# A nanobody against a CarD-like domain

The starting design was a nanobody (VHH) that had no reliably predicted position on its target, a CarD-like/TRCF RNAP-interacting domain-containing protein from Ruminococcus. Each effect described here came from a computed assessment of a predicted structure, and nothing was measured.

Target sequence: MKYNIGEHVVYCSGEICLVDSIVKRSFDGINEIEYYKLIPISTNKSSYYIPCKNCKAKVRNLLTKEEIYELIDEMPNMSVQWCEDKNKRKILFHSVLRSDDYHKLIEMMHSIYVQRESQREKGKKLLAADERAMNDAERMIHQEFAFVLGISENKVEEFIEERLCK

Starting nanobody: QVQLVESGGGLVQAGGSLRLSCAASGFTSNIVAYHWYRQAPGKEREWVAAINVKDDSTHYADSVKGRFTISRDNAKNTVYLQMNSLKPEDTAVYYCNVIRRVAPGLLAEYWGQGTQVTVSA

Computed backbone of the complex, before any changes:
């Protein structure tokens, strides 16, 4: 059994779902097979189903508190690499945002942060596409961190800053 | 997101017929199946019929076989339930249900608001 009833998982678009039950259903009208029924925490109008066997869905367990602490603690040491070609950078950021790799996501956020500060010192601002990528990444991080830590989404940035100032 | 709008419910005498429609709109790509369910007062929601989009194969609950026919119009993203020889025990709220593949290995299920069917003796 890959997932436990009552635990929460994340679909690769950043949506947090409750593993509600295992059901035997015939969604193709032909074969009954077993599915995990997933209920999004953000809505009550839809359900998701993933097969219990041979699942190819990009669904993962939530981070643990310890994993979140480790991610935050690693933020100052993560690599900063800025792709100067805006078109290549846009493709790279889109790939990172769709990945299941929070290290790459945080590295991307750090690189954008460094670039924003460098441009601000010169009286300039980031391209709109770069700001959108940062905002999308922040939203993903804030949702999961807030849920796991048991705090409001608007307190996540403060939590991160306080931990890093130690 | 998929939005579902049912229509065609109403009051009919036993032995009569009704045709329910359910129009799907929004993100309707990769719909794999349409279902009809019903729920009578004080009872659990029960499955009625299904149509598979891939091959248009149909399946029915024993209680409605031979009386109900599910069909669809692919051009309109609409599924129908033709209900003939209606009985008072067919009285229920009828729900449209859509199954959509949103990603490899991931199915989403969507429900309509339902339409009332009342069959008088």
């Amino acid at each position: 059994m890959k997932y436990n009833i009552g635990e929460h998982v994340v679909y690769c678009s950043g949506e947090i779902c409750l593993v509600d039950s295992i059901v035997k259903r015939s969604f193709d009208g032909i074969n009954e097979i077993e599915y995990y029924k997933l209920i999004p925490i953000s809505t009550n109008k839809s359900s998701y189903y993933i097969p219990c066997k041979n699942c190819k869905a990009k669904v993962r367990n939530l981070l643990t508190k310890e994993e979140i602490y480790e991610l935050i603690d690693e933020m100052p040491n993560m690599s900063v690499q800025w792709c100067e070609d805006k078109n290549k950078r846009k493709i790279l950021f889109h790939s990172v945002l769709r990945s299941d790799d929070y290290h790459k996501l945080i590295e991307m956020m750090h690189s954008i942060y460094v670039q924003r500060e460098s441009q601000r010192e010169k009286g300039k601002k980031l391209l709109a596409a770069d700001e959108r990528a940062m905002n999308d990444a922040e939203r993903m991080i804030h949702q999961e961190f807030a849920f796991v830590l048991g705090i409001s989404e608007n307190k996540v940035e403060e939590f991160i800053e306080e931990r890093l100032c130690k | 997101q998929v939005q579902l709008v049912e229509s065609g419910g109403g009051l009919v005498q036993a032995g009569g017929s009704l045709r329910l429609s359910c129009a799907a709109s929004g993100f309707t790509s990769n719909i794999v199946a349409y279902h009809w369910y019903r729920q009578a007062p004080g009872k659990e929601r029960e499955w009625v019929a299904a149509i598979n989009v891939k091959d248009d194969s149909t399946h029915y609950a024993d209680s409605v076989k031979g009386r109900f026919t599910i069909s669809r119009d692919n051009a309109k993203n609409t599924v129908y339930l033709q209900m003939n020889s209606l009985k008072p025990e067919d009285t229920a709220v009828y729900y449209c249900n859509v199954i959509r593949r949103v990603a490899p290995g991931l199915l989403a299920e969507y429900w309509g608001q339902g339409t009332q069917v009342t069959v008088s003796a």

Residues are numbered sequentially along each chain, not by an antibody scheme. Each design was made from the running best and compared with it.

## CDR3 and the target strand around Y48

The mutation A108→G, in the nanobody's CDR3 loop, scored above the starting design and became the running best. The complex now had a defined arrangement, with G108 just grazing target S47 and Y48. Since glycine contributed so little contact itself, the gain probably came from removing a methyl group or freeing the backbone.

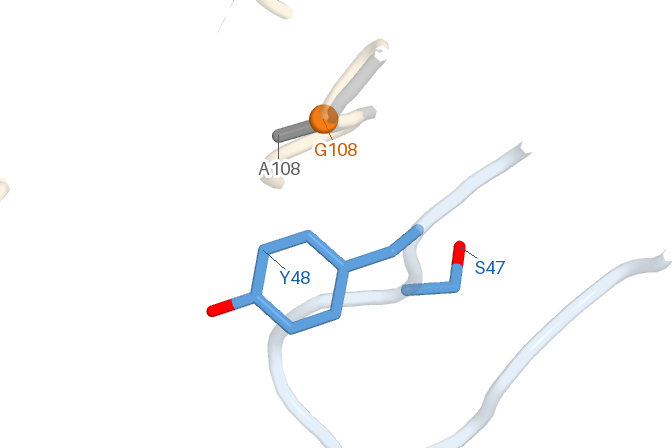
A108→G beside target S47 and Y48, with the old side chain in gray, the new residue in orange and the target residues in blue. These views use one predicted model apiece and draw its polar contacts as dashes; some don't hold up in repeat predictions, and the text doesn't count them.

V102→W scored far below the running best. Binder V102 had rested against target Y11 and Y48, whereas the tryptophan design could not be placed with confidence. Aromatic neighbors do not always welcome another ring, and the indole may have been too large for the space.

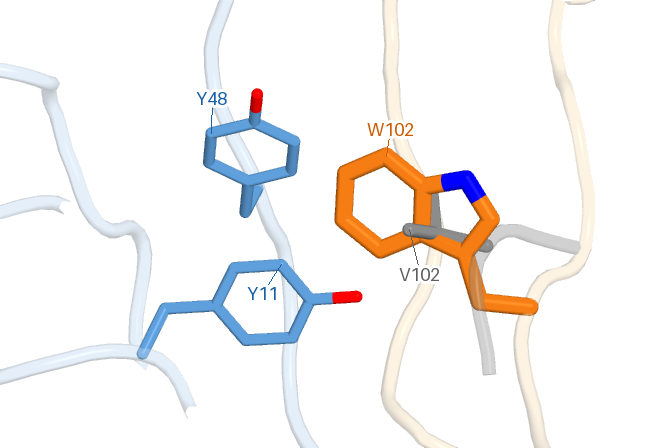
V102→W laid onto the earlier design's pose, with target Y11 and Y48.

With E109→Y, the design also scored far below the running best. Binder E109 had formed a salt bridge with target R25 and a backbone-to-backbone hydrogen bond with target S47, while both hydrogen bonding to and packing against target Y49. Tyrosine left no dependable pose, plausibly because a neutral ring could not replace the carboxylate's polar interactions.

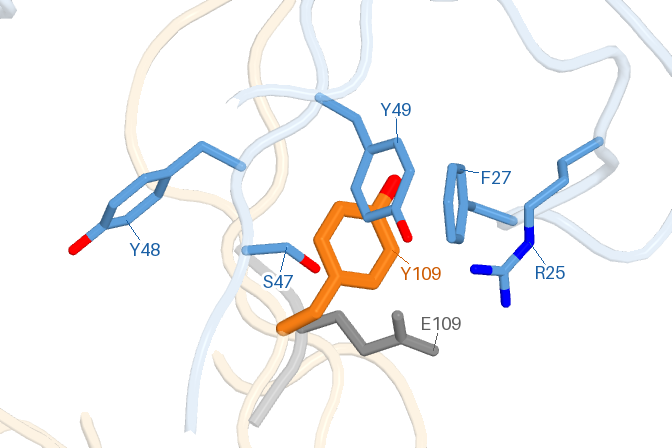
E109→Y overlaid on the earlier pose, among target R25, F27, S47, Y48 and Y49.

Y110→G put the score far below that of the running best. The binder's tyrosine had lain against target S46, and without it the placement became uncertain. Glycine removed that packing surface and may also have loosened the backbone next to binder E109.

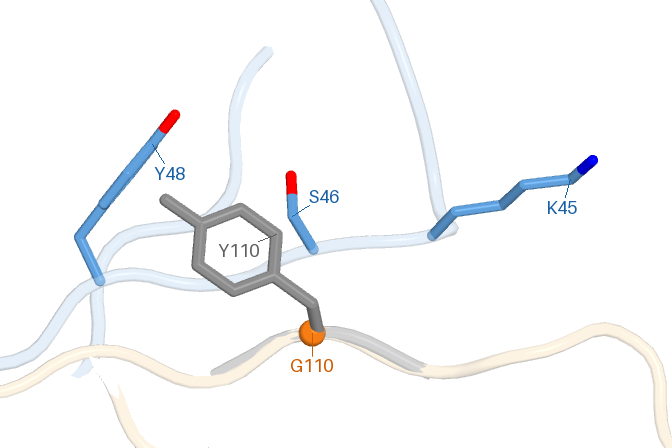
Y110→G set onto the earlier pose, near target K45, S46 and Y48.

## The loop against the target's hydrophobic side chains

The L106→W design scored below the running best. Binder L106 had packed against target Y11 and I50, a natural setting for an aliphatic side chain. Tryptophan is hydrophobic too, but it gave no trustworthy pose, suggesting that shape mattered as well.

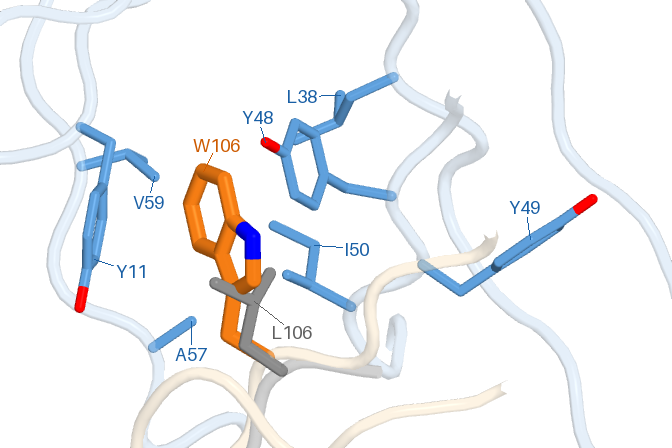
L106→W with nearby target residues including Y11, Y48 and I50.

Together, V32→L/I99→L/L107→A/G108→E scored far below the running best. In the binder, V32 of CDR1 had brushed target F27, I99 had packed against that ring, and G108 had skimmed target S47 and Y48. Binder L107 had leaned on target F27 and Y35 while its backbone hydrogen bonded to that of target Y49. The new design had no settled position. Lost packing at 107 or a bulky charge at 108 could have been responsible, but the mutations were not separated.

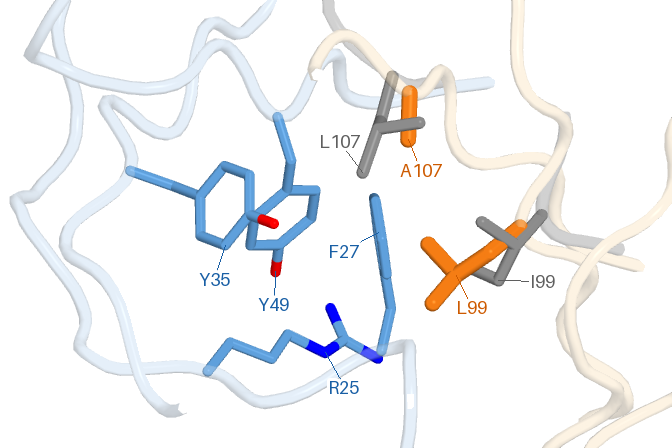
L107→A and I99→L with target R25, F27, Y35 and Y49.

Y110→R scored far below the running best. Where the binder's ring had met target S46, there was now a flexible, positively charged chain, and the pose was unreliable. With glycine and arginine both faring poorly, this position seemed to need more than bulk, perhaps a flat ring.

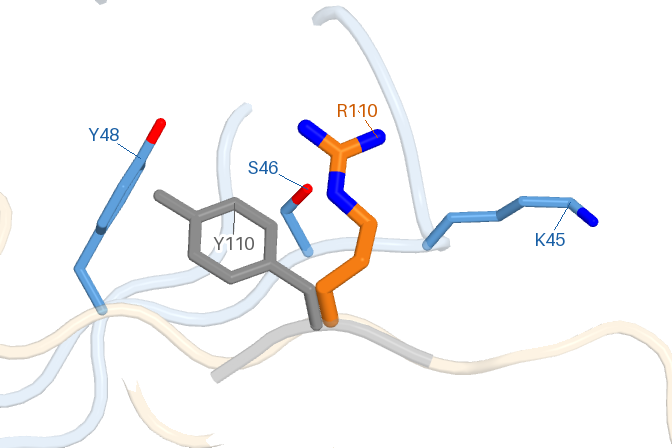
Y110→R next to target K45, S46 and Y48.

For L106→Y, the score fell far below that of the running best. Leucine's fit against target Y11 and I50 gave way to an uncertain placement. As with tryptophan, a large aromatic side chain appeared ill suited to binder position 106.

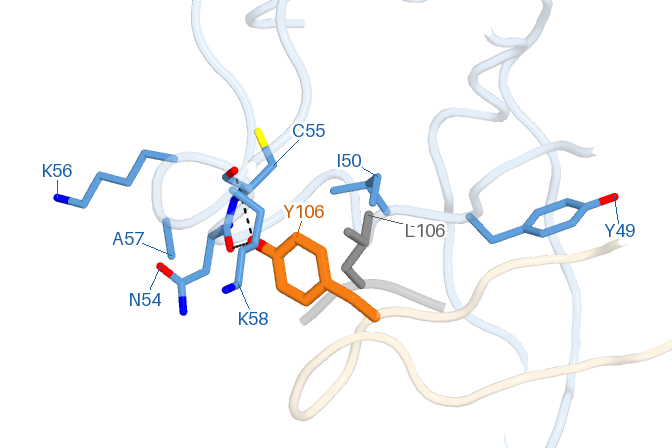
L106→Y with target residues including Y49, I50, A57 and K58.

G108→T scored far below the running best. Glycine had made only glancing contact with target S47 and Y48, yet replacing it cost the design its defined pose. Threonine branches close to the backbone and may have crowded the target strand. A residue with few contacts can still be hard to replace.

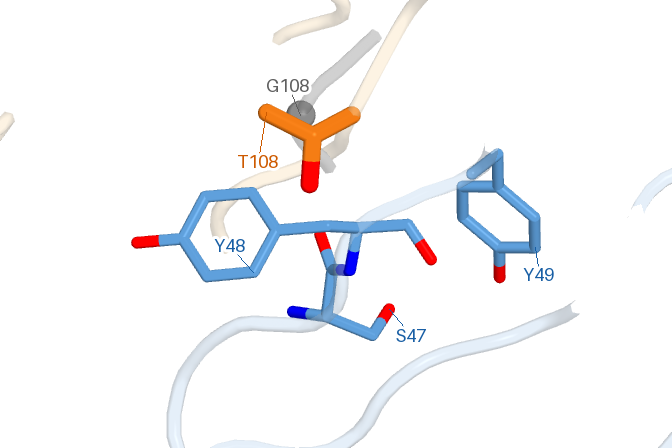
G108→T superimposed on the earlier pose, alongside target S47, Y48 and Y49.

The design carrying L107→F scored far below the running best. Leucine had combined packing against target F27 and Y35 with a backbone hydrogen bond to target Y49, but phenylalanine yielded no convincing arrangement. Its broader, stiffer side chain may not have fitted while the backbones stayed paired.

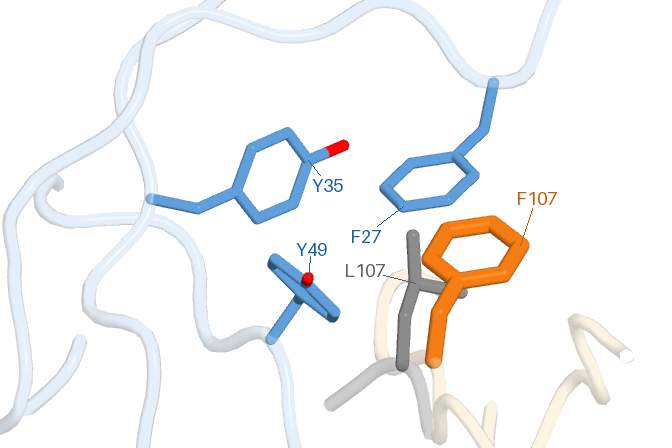
L107→F among target F27, Y35 and Y49.

V102→F likewise scored far below the running best. The small valine had nestled against target Y11 and Y48, and with phenylalanine the nanobody's position was again in doubt. This echoed the tryptophan result and supported a size limit at binder position 102.

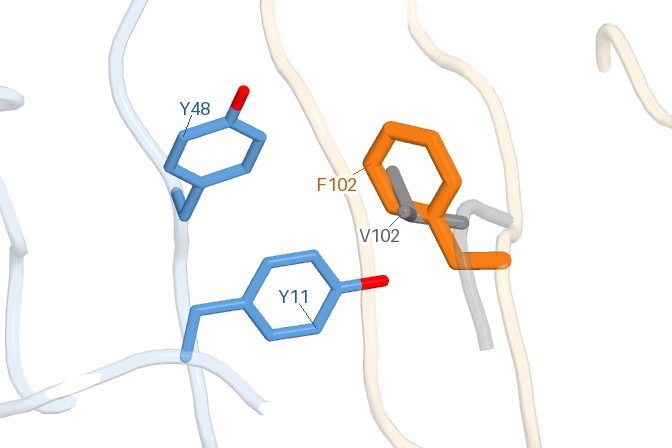
V102→F laid onto the earlier pose, beside target Y11 and Y48.

L107→I scored far above the running best and was carried forward with A108→G. Like leucine, isoleucine packed against target F27 and Y35 and kept the backbone hydrogen bond to target Y49, so the contacts did not explain the gain. One possibility is that isoleucine, whose β-branch favors extended conformations, steadied the pairing with the target strand.

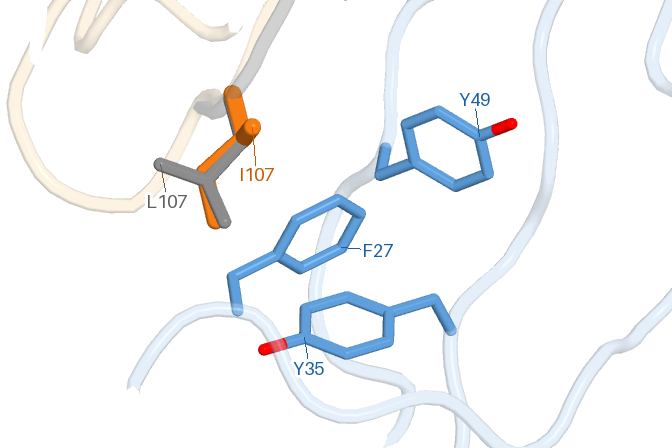
L107→I with target F27, Y35 and Y49.

## The middle of CDR3, near target P51 and K58

The combination V102→I/A103→D/G105→D/L106→V scored above the running best and replaced it. Binder I102 kept valine's packing against target Y48. Binder A103 had lacked a consistent partner, whereas D103 formed a salt bridge with K58 on a target helix. Binder G105 had lightly touched target Y49, I50, P51 and A57, and D105 now packed against P51.

In the preceding running best, binder L106 had packed only against target Y11, while V106 also reached target I50 and K58. Binder I107, though unchanged, traded packing on target Y35 for Y49. The new charge pair and the broader contact at 106 were plausible contributors, but no single mutation could be given the credit.

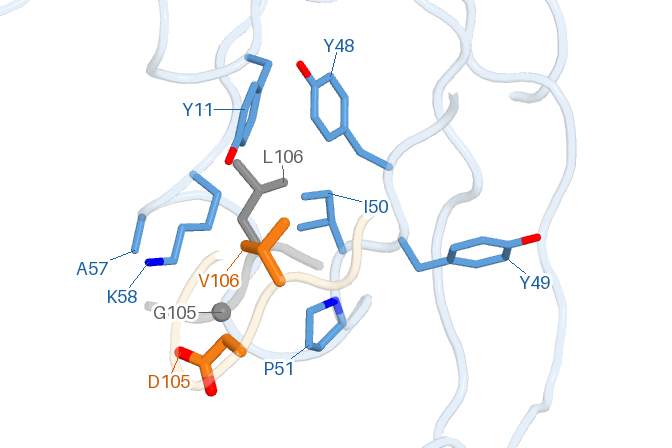
L106→V and G105→D with target residues including Y11, I50, P51 and K58.

D103→G/P104→E/V106→I/I107→L scored below the running best. Binder G103 lost the salt bridge to target K58 and only grazed target Y11. Binder E104 brushed target K56 and A57, where proline had made no steady contact. Binder I106 kept target Y11 and I50 but exchanged K58 for Y48 and A57. Binder L107 retained target F27 and the backbone bond, with its other packing moving from target Y49 back to Y35.

Elsewhere, binder I102 gained packing against target Y11, and binder D105 gained a hydrogen bond to the backbone of target K56. Added contacts thus did not guarantee a higher score. Losing the salt bridge and reversing the favorable mutation at 107 may have outweighed them.

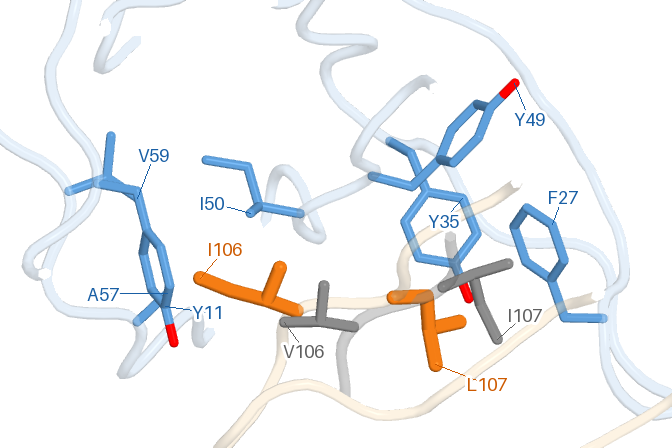
V106→I and I107→L with target residues including Y11, F27, Y35, Y49 and I50.

## The flanks of CDR3

Y110→H scored about level with the running best and was not carried forward. Tyrosine had packed against target S46, and histidine hydrogen bonded to the same residue. The contrast with glycine and arginine was consistent with a preference for a ring, although those had been tried in an earlier design.

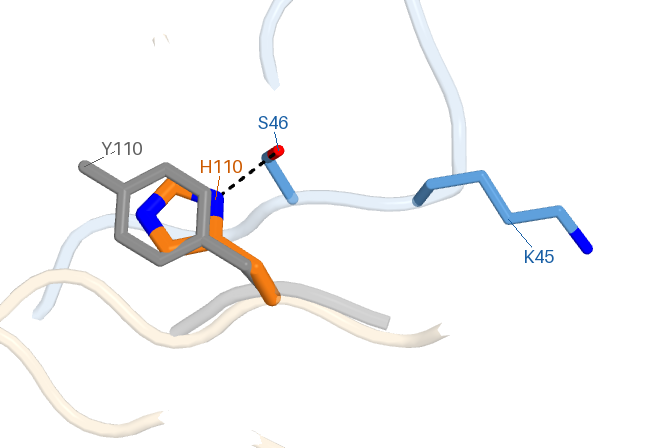
Y110→H beside target K45 and S46.

With I99→K/I102→L/D105→G/G108→A, the design scored below the running best. Binder K99 still packed against target F27 but brought a positive charge close to target R25. Binder L102 kept the contact with target Y48, while G105 gave up packing on target P51 for faint contact with target Y35, Y49 and P51. Binder A108 pressed against target Y48, where glycine had merely skimmed target S47, so alanine could be accommodated in this loop.

Binder D103 also gained packing against target K58, and binder V106 lost target Y11. Charge repulsion at 99 and the loss of glycine at 108 were reasonable suspects, though neither was isolated here.

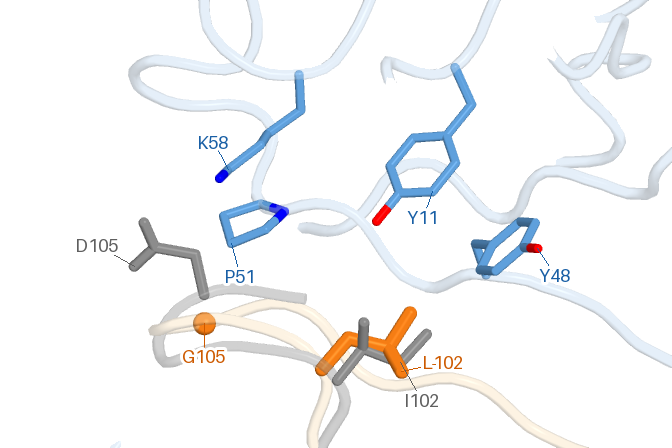
D105→G and I102→L with target Y11, Y48, P51 and K58.

## The whole interface

The best design overall carried V102→I/A103→D/G105→D/L106→V/L107→I/A108→G. It scored far above the start, and its interface was predicted with moderate confidence.

Final nanobody: QVQLVESGGGLVQAGGSLRLSCAASGFTSNIVAYHWYRQAPGKEREWVAAINVKDDSTHYADSVKGRFTISRDNAKNTVYLQMNSLKPEDTAVYYCNVIRRIDPDVIGEYWGQGTQVTVSA

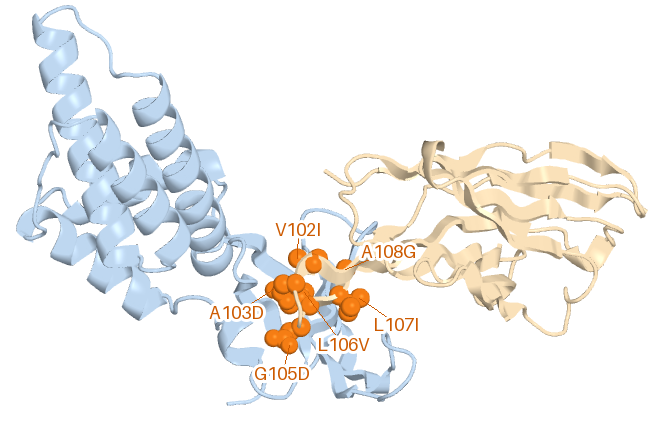
The final complex, with the target in pale blue, the binder in pale orange and the side chains that differ from the start as orange spheres.

The predictions favored a binder whose CDR3 ran along the target's K45 to Y49 segment. Binder I107, E109 and framework W111 made backbone-to-backbone hydrogen bonds with target Y49, S47 and K45, respectively. Aliphatic side chains supplied much of the packing: binder I99 and I107 against target F27, binder I102 against target Y48, and binder V106 against target Y11, I50 and K58.

The clearest predicted preferences were isoleucine at binder position 107 and glycine at 108. Glutamate at 109 offered hydrogen bonds to target S47 and Y49, and either tyrosine or histidine at 110 suited target S46. Aspartates at 103, facing target K58, and at 105, against target P51, were supported only as part of a group. The predictions disfavored aromatic rings at binder positions 102, 106 and 107, threonine at 108, tyrosine at 109, glycine or arginine at 110 and, less certainly, a positive charge at 99 beside target R25.